The starting design is an antibody Fv modelled against a cytochrome c biogenesis protein from the FCB group, where it sits across a patch made mostly of strands and loops.

Target sequence: MVFGAISFMQNNIAYVSAKAAEQTTRTVQVKGSWVKDMKTFYDPNTNTFHFYMMDDQKTILPVVLAGAKPNNFEIANDVVAKGRYEDGAFQASEVLTKCPSKYQSKTGPQASTQQASSSYN

Starting design: VH: QVQLVQSGAEVKKPGSSVKVSCKASGGSFSYHSIHWVRQAPGQGLEWMGIILLSYDEAYYNQRFKGRVTITADESTSTAYMELSSLRSEDTAVYYCARNPGTPETDIGMDVWGQGTLVTVSS VL: DIVMTQTPLSLSVTPGQPASISCRSSQSVLFGSTLSLLHWYLQKPGQSPQLLIYEASNRFSGVPDRFSGSGSGTDFTLKISRVEAEDVGVYYCMQSFELPYTFGQGTKLEIK

Co-folded model of the target and the binder:
């Protein structure tokens, strides 16, 4: 019923919520983040990358991206998928990522603790 | 090895709440999801919900919507499931379970807690 | 919600004989062209569930090779080539393709 914010002033491809994307066959854009707690899979047979994204309403959407996993995918703040819903997944022709300048995982900077343990000179 | 150790059995009255804990030991807590699954006596497994630890975001089976709250405390490596407005039908064993740490190696729920019996009786 | 339907719900097998359990999903759980997000669990009497087969056909660590899984998309089968006494319990399929995750009803395996 409700698409996300209308962006017709900027472009002819609307941004919509994940739920609205599931309700239409038109090419749309969905903004959200990659759900890194769920499965990813690169399928070499079809040259597609499969993953899940979560929009700002916390709806989880399966995504099929033509091509390989985007660079910086694992550290991106935002993902914008452009495509349409078909066959139980969002078929994306493009995925744009926006990465933080200083994002670190909860396990990534444990080296600073190890740096403290090497205080001997 | 990674273990999930749950809190002990509880006996509750109808209308009350229960909060079951699930503590991870022997491995990393971060970058996992924790599932809650219940099993009424003589019945099958019923998925209740999941917490995505990377986002501190929980998702629930809609049949429990409004009664279940799933949370986690990263500092103690513990997940919690709270079920409110208990009914006799909520008598069950409650399990927590974990999936592996990376999306490429996610193989479903590979580690399960021992289960927590919650009995709801007047 | 994806409904997982197991058949049979109960089976009784002579030791050393094969067993076969079917699981059907109400919609495809295929992730890509080859990866079905369908898993099999065994709950032995008095125990927590344990993972047997992940992604339709991969045996989990420590699972004997008499267990095998097959199928894709919507139709899946768990086979035990020669049933042993330790295989007694309830077998569940589960999909992890979309939330809520869902289990089949369970198939109770008994020894004759």
């Amino acid at each position: 019923m409700v698409f996300g914010a209308i962006s017709f002033m900027q472009n002819n491809i609307a941004y919509v919520s994940a739920k609205a994307a599931e309700q239409t066959t038109r090419t749309v854009q969905v903004k959200g983040s990659w759900v890194k707690d769920m499965k990813t899979f690169y399928d070499p047979n079809t040259n597609t990358f499969h993953f899940y994204m979560m929009d700002d309403q916390k709806t989880i959407l399966p995504v099929v991206l033509a091509g390989a996993k985007p660079n910086n995918f694992e550290i991106a703040n935002d993902v914008v998928a452009k495509g349409r819903y078909e066959d139980g997944a969002f078929q994306a022709s493009e995925v744009l990522t926006k990465c933080p300048s200083k994002y670190q995982s909860k396990t990534g900077p444990q080296a600073s603790t190890q740096q403290a343990s090497s205080s001997y000179n | 090895q990674v273990q999930l150790v749950q809190s002990g059995a509880e006996v509750k009255k109808p209308g009350s709440s229960v909060k079951v804990s699930c503590k991870a030991s022997g491995g990393s807590f971060s970058y996992h999801s924790i599932h809650w699954v219940r099993q009424a006596p003589g019945q099958g497994l019923e998925w209740m919900g999941i917490i995505l630890l990377s986002y501190d975001e929980a998702y629930y089976n809609q049949r429990f919507k409004g009664r279940v709250t799933i949370t986690a405390d990263e500092s103690t490596s513990t997940a919690y499931m709270e079920l409110s407005s208990l009914r006799s039908e909520d008598t069950a064993v409650y399990y927590c379970a974990r999936n592996p740490g990376t999306p490429e190696t996610d193989i479903g729920m590979d580690v399960w807690g021992q289960g927590t019996l919650v009995t709801v009786s007047s | 919600d994806i409904v997982m339907t197991q058949t049979p719900l109960s089976l009784s097998v002579t030791p050393g004989q094969p067993a076969s359990i079917s699981c059907r999903s109400s919609q495809s759980v295929l992730f890509g062209s080859t990866l079905s997000l369908l898993h099999w669990y065994l709950q032995k009497p008095g125990q927590s569930p344990q993972l047997l087969i992940y992604e339709a056909s991969n045996r989990f660590s420590g699972v004997p090779d008499r267990f095998s899984g097959s199928g894709s998309g919507t139709d899946f089968t768990l086979k035990i080539s020669r049933v042993e006494a330790e295989d007694v319990g309830v077998y569940y399929c589960m999909q992890s393709f979309e939330l809520p995750y869902t289990f089949g009803q369970g198939t109770k395996l008994e020894i004759k």

All structures and binding effects described here are computed, and none has been measured. The prefixes H: and L: mark the binder's heavy and light chains, and unprefixed residues belong to the target. Numbering runs sequentially along each chain and follows no antibody scheme.

CDR-H2 gathers around Asp37 and reaches Lys58 and Ile60 through H:Tyr59. CDR-H3 makes backbone hydrogen bonds to Lys39 and Thr40. From the light chain, L:Phe31 rests in an aromatic patch that includes Phe41, His50, Phe51 and Tyr52, while L:Glu55 forms a salt bridge with Lys39.

In trial 1, H:Asp110→Thr is predicted to benefit binding relative to the starting design. Neither residue keeps a steady contact with the target at this CDR-H3 position. Elsewhere, H:Glu57 gains a salt bridge with Lys58, while H:Asn99 loses its hydrogen bond to the Asp37 backbone and H:Pro103 stops resting on Lys39. The effect may be indirect, through the shape of the loop, but the contacts do not settle it. This variant becomes the current lead.

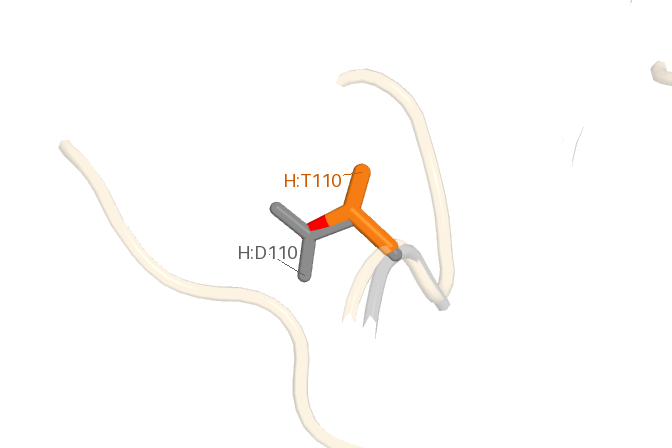
H:Asp110→Thr, with the old side chain in gray and the new in orange; target residues, blue in these close-ups, are too distant to appear here. Each close-up shows one of several predicted models, with close polar atoms joined by dashes; the text counts only contacts that most of the models share.

In trial 2, the computed effect of L:Ser33→Val on binding is detrimental. This CDR-L1 serine hydrogen-bonds to Asp43 through both backbone and side chain. Valine, which has no hydroxyl, gives up those bonds and leans on Thr46. Nearby, L:Phe31 loses its packing against Lys39, Thr40 and Phe41, although L:Phe97 picks up Pro62. The new nonpolar contacts appear to be a poor exchange, and serine stays.

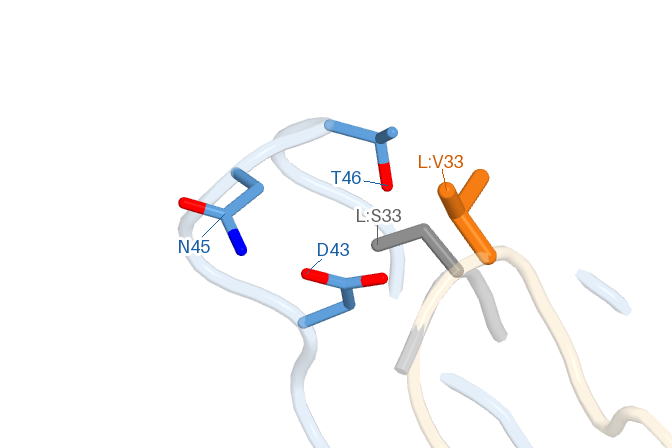
L:Ser33→Val beside Asp43, Asn45 and Thr46.

In trial 3, the L:Gly32→Lys variant is predicted to perform far worse against the target than the current lead. The glycine backbone, also in CDR-L1, hydrogen-bonds to His50. The lysine variant cannot be placed reliably on the target, so its contacts are unknown. Plausibly there is no room for a long charged side chain, or the loop needs a backbone shape that glycine adopts easily. The substitution is dropped.

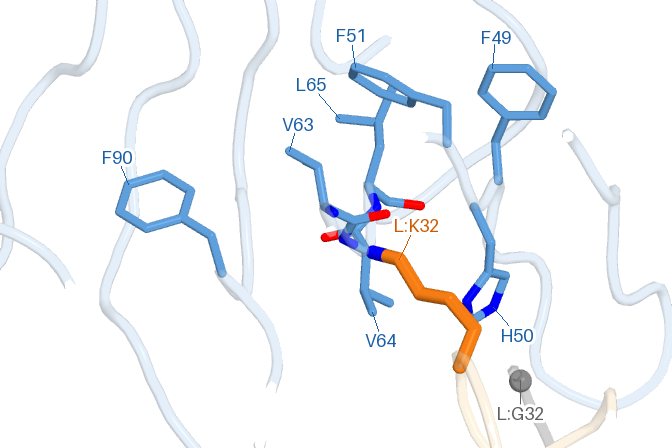
L:Gly32→Lys, with the variant overlaid on the earlier pose, near His50, Phe51, Val63 and Val64.

In trial 4, L:Phe31→Val is expected to weaken binding relative to the current lead. The phenyl ring extends from CDR-L1 across Lys39, Thr40, Phe41, His50, Phe51 and Tyr52, whereas valine reaches only Phe41 and His50. L:Leu35 gains contact with Lys39, but H:Asp106 loses its backbone hydrogen bond to that lysine. Hydrophobicity alone seems insufficient on this patch, which probably calls for a broad, flat ring. Phenylalanine is kept.

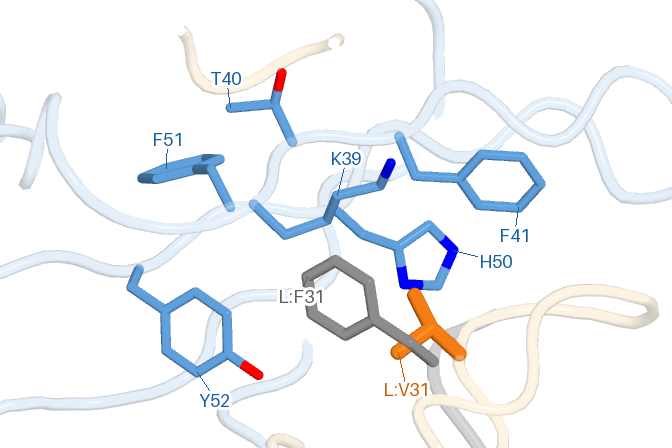
L:Phe31→Val with Lys39, Thr40, Phe41, His50, Phe51 and Tyr52.

In trial 5, the modelled effect of H:His32→Asn on binding is favorable. Both residues only graze Asp37 from CDR-H1, and the salt bridge between H:Glu57 and Lys58 disappears, so the contacts do not explain the gain. The variant becomes the current lead, carrying H:Asn32 together with H:Thr110.

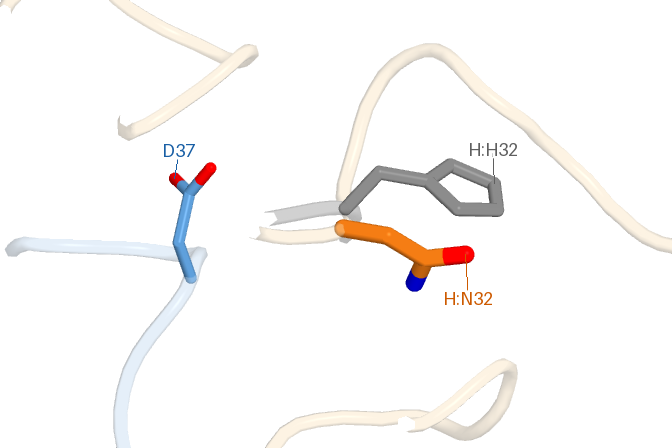
H:His32→Asn next to Asp37.

In trial 6, the H:Pro103→Tyr variant is predicted to perform worse than the current lead. The CDR-H3 proline nestles against Trp34, Lys36 and Thr40 and shares a backbone-to-backbone hydrogen bond with Thr40. Tyrosine keeps most of this and adds packing and a hydrogen bond with Glu74. However, it lets go of Lys36, and neighboring H:Glu104 loses a hydrogen bond to Thr40. Proline's compact, rigid ring may matter more than the extra reach, and it is retained.

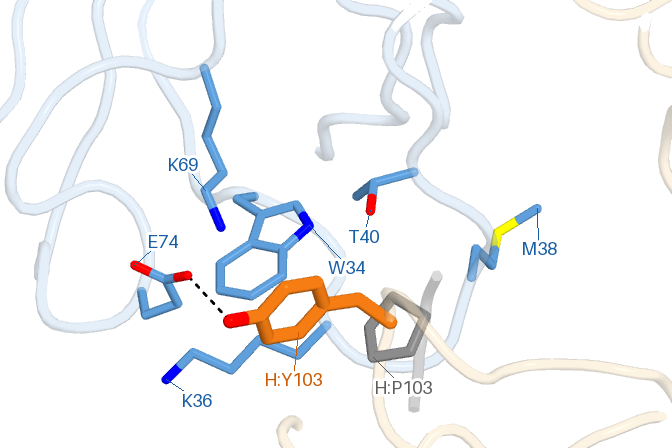
H:Pro103→Tyr among Trp34, Lys36, Thr40 and Glu74.

In trial 7, H:Tyr59→Trp is expected to be detrimental to binding relative to the current lead. The CDR-H2 tyrosine lies against Lys58 and Ile60 and hydrogen-bonds to the Lys58 backbone, while tryptophan merely brushes both residues. The rest of the loop gains packing on Trp34, Val35 and Lys36, but H:Ser54 loses its backbone hydrogen bond to Asp37. The larger ring, lacking a hydroxyl, probably cannot reproduce tyrosine's fit. The current lead is unchanged.

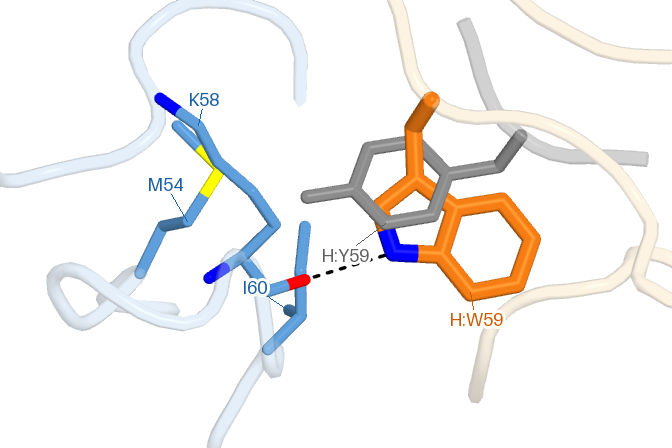
H:Tyr59→Trp with Met54, Lys58 and Ile60.

In trial 8, the predicted effect of L:Phe97→Asn on binding is detrimental. This CDR-L3 position makes the same backbone hydrogen bond to Tyr52 with either side chain, so the contacts offer no explanation. The ring might help support the surrounding loops, and it stays in the design.

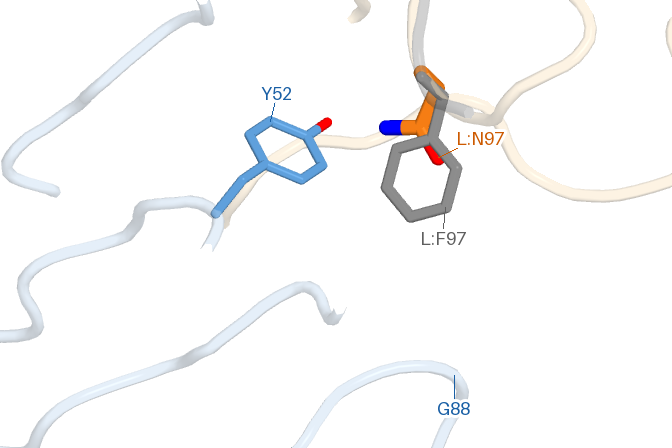
L:Phe97→Asn near Tyr52 and Gly88.

In trial 9, the H:Pro103→Asn variant is computed to perform worse than the current lead. Asparagine holds no lasting contact with the target, giving up both proline's packing on Trp34, Lys36 and Thr40 and its backbone bond. H:Glu104 and H:Asp106 also lose their backbone hydrogen bonds to Lys39, and H:Glu104 its bond to Thr40, while L:Leu37 gains contact with Lys39. These wider losses suggest that proline positions the neighboring stretch of CDR-H3. The substitution is set aside.

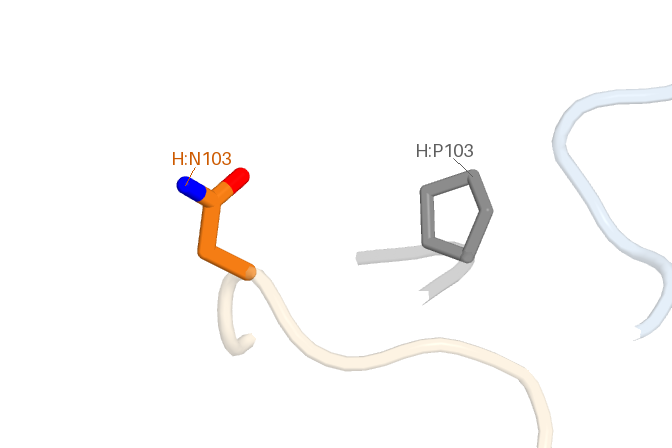
H:Pro103→Asn, with the earlier binder overlaid on the new pose and no target residue near enough to draw.

In trial 10, H:Pro103→Trp is predicted to be strongly detrimental to binding relative to the current lead. Like tyrosine, tryptophan touches Trp34, Thr40 and Glu74 but not Lys36. It also forfeits the backbone bond with Thr40, and H:Glu104 loses its hydrogen bonds to Lys39 and Thr40. The bulky ring may push the loop out of register. A small polar residue and two aromatics all fall short here, which points to proline's shape as the useful feature. Proline remains.

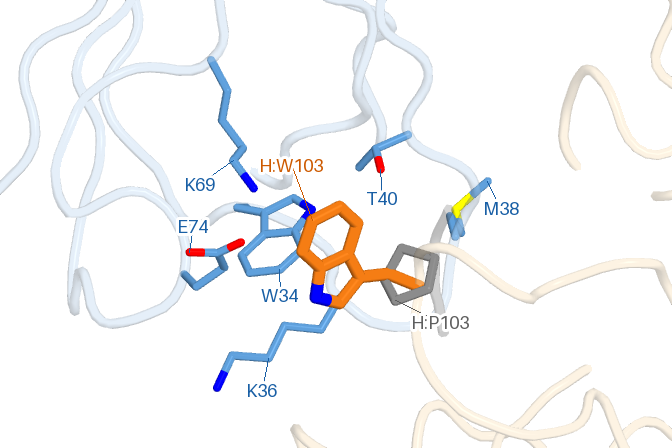
H:Pro103→Trp among Trp34, Lys36, Thr40 and Glu74.

In trial 11, the modelled effect of H:Asp106→Pro on binding is neutral. Proline still rests against Lys39 from CDR-H3 but lacks the aspartate's backbone hydrogen bond to it. H:Leu53 and H:Ser54 lose backbone bonds to Asp37, and H:Glu104 loses its bond to Thr40. In return, the H:Glu57 salt bridge with Lys58 reappears, H:Ser33 meets Asp37 and L:Leu37 meets Lys39. Gains and losses seem to cancel, and the substitution is not carried forward.

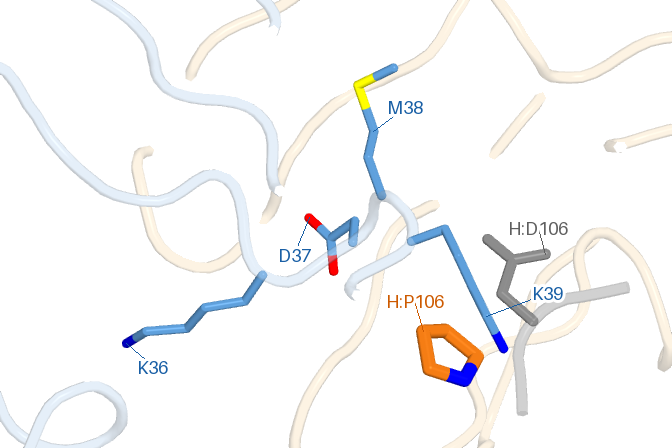
H:Asp106→Pro alongside Lys36, Asp37, Met38 and Lys39.

In trial 12, the L:Thr34→Ser variant is predicted to perform better against the target than the current lead. The CDR-L1 threonine only skims Phe41, Asp43 and Asn45, whereas serine hydrogen-bonds to Asp43. Removing the methyl group probably frees the hydroxyl to turn toward the carboxylate. This variant becomes the current lead.

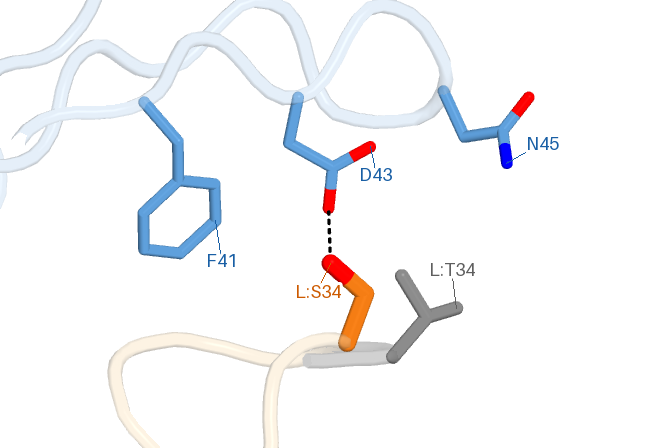
L:Thr34→Ser with Phe41, Asp43 and Asn45.

In trial 13, L:Ser33→Lys is expected to weaken binding relative to the current lead. With L:Ser34 in place, L:Ser33 makes only glancing contact with Asp43, Thr46 and His50. Lysine lies against Thr46 without forming a salt bridge to Asp43, and elsewhere H:Asn32 gains a backbone hydrogen bond to Asp37. Valine also reaches Thr46 and also ranks lower, so this position seems to suit a small polar residue. Serine is kept.

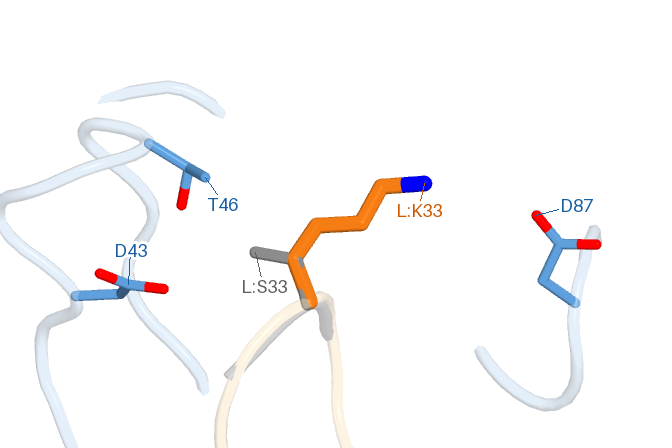
L:Ser33→Lys near Asp43, Thr46 and Asp87.

In trial 14, the predicted effect of H:Ser33→Tyr on binding is strongly detrimental. This CDR-H1 serine sits just within reach of Asp37. No trustworthy bound arrangement emerges for the tyrosine variant, so any explanation is tentative, but a large ring could crowd the space where the heavy chain receives Asp37. The current lead stands.

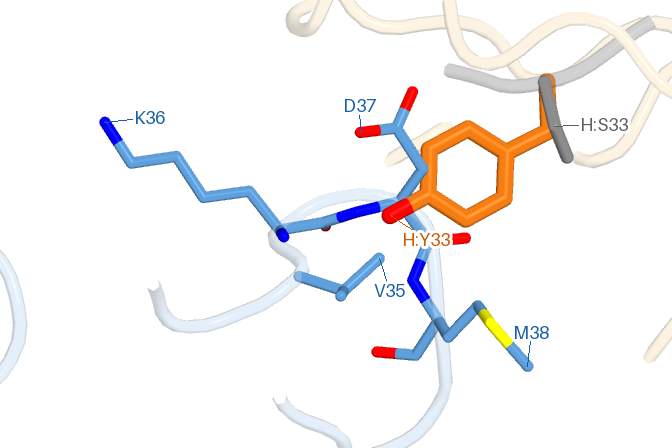
H:Ser33→Tyr, with the variant overlaid on the earlier pose, beside Val35, Lys36, Asp37 and Met38.

The best design of the series is the trial 12 variant, which combines H:Asp110→Thr, H:His32→Asn and L:Thr34→Ser. It ranks far above the starting design in predicted binding, and its interface is modelled with confidence.

Final design: VH: QVQLVQSGAEVKKPGSSVKVSCKASGGSFSYNSIHWVRQAPGQGLEWMGIILLSYDEAYYNQRFKGRVTITADESTSTAYMELSSLRSEDTAVYYCARNPGTPETDIGMTVWGQGTLVTVSS VL: DIVMTQTPLSLSVTPGQPASISCRSSQSVLFGSSLSLLHWYLQKPGQSPQLLIYEASNRFSGVPDRFSGSGSGTDFTLKISRVEAEDVGVYYCMQSFELPYTFGQGTKLEIK

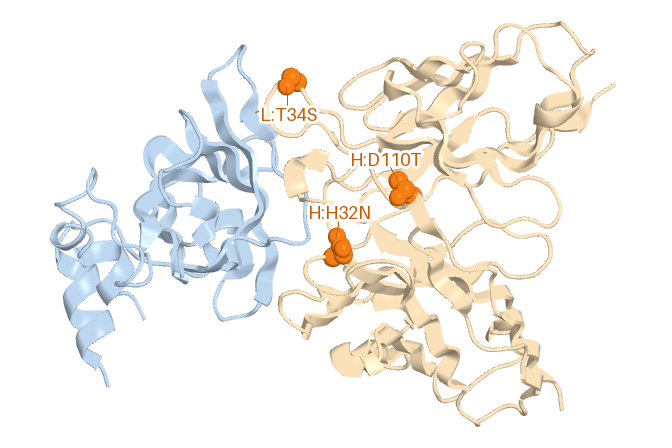
The whole final complex, with the target in pale blue, the binder in pale orange and the side chains that differ from the start as orange spheres.

The predictions favor a binder that grips the target from Trp34 to Thr40 with hydrogen bonds, many involving backbone, and covers the adjoining aromatic patch. On the heavy chain, that means H:Leu52, H:Leu53 and H:Ser54 around Asp37, with H:Tyr55 and H:Tyr59 supplying rings that both pack and bond to the target backbone. It also means a rigid H:Pro103 against Trp34 and Thr40. On the light chain, the favored residues are a broad aromatic at L:Phe31, a ring at L:Phe97, which finishes against Pro62, and a small hydroxyl at L:Ser34 for Asp43. The acidic H:Glu104 and L:Glu55 pair with Lys69 and Lys39, though these, like most of CDR-H2, are not varied here. H:Asn32 and H:Thr110 are preferred for reasons the contacts leave open.

The predictions argue most strongly against bulk at L:Gly32, H:Ser33 and H:Pro103. They also disfavor shrinking L:Phe31 or L:Phe97, enlarging H:Tyr59 or L:Ser33, and giving up the proline's shape for either a polar amide or a longer reach.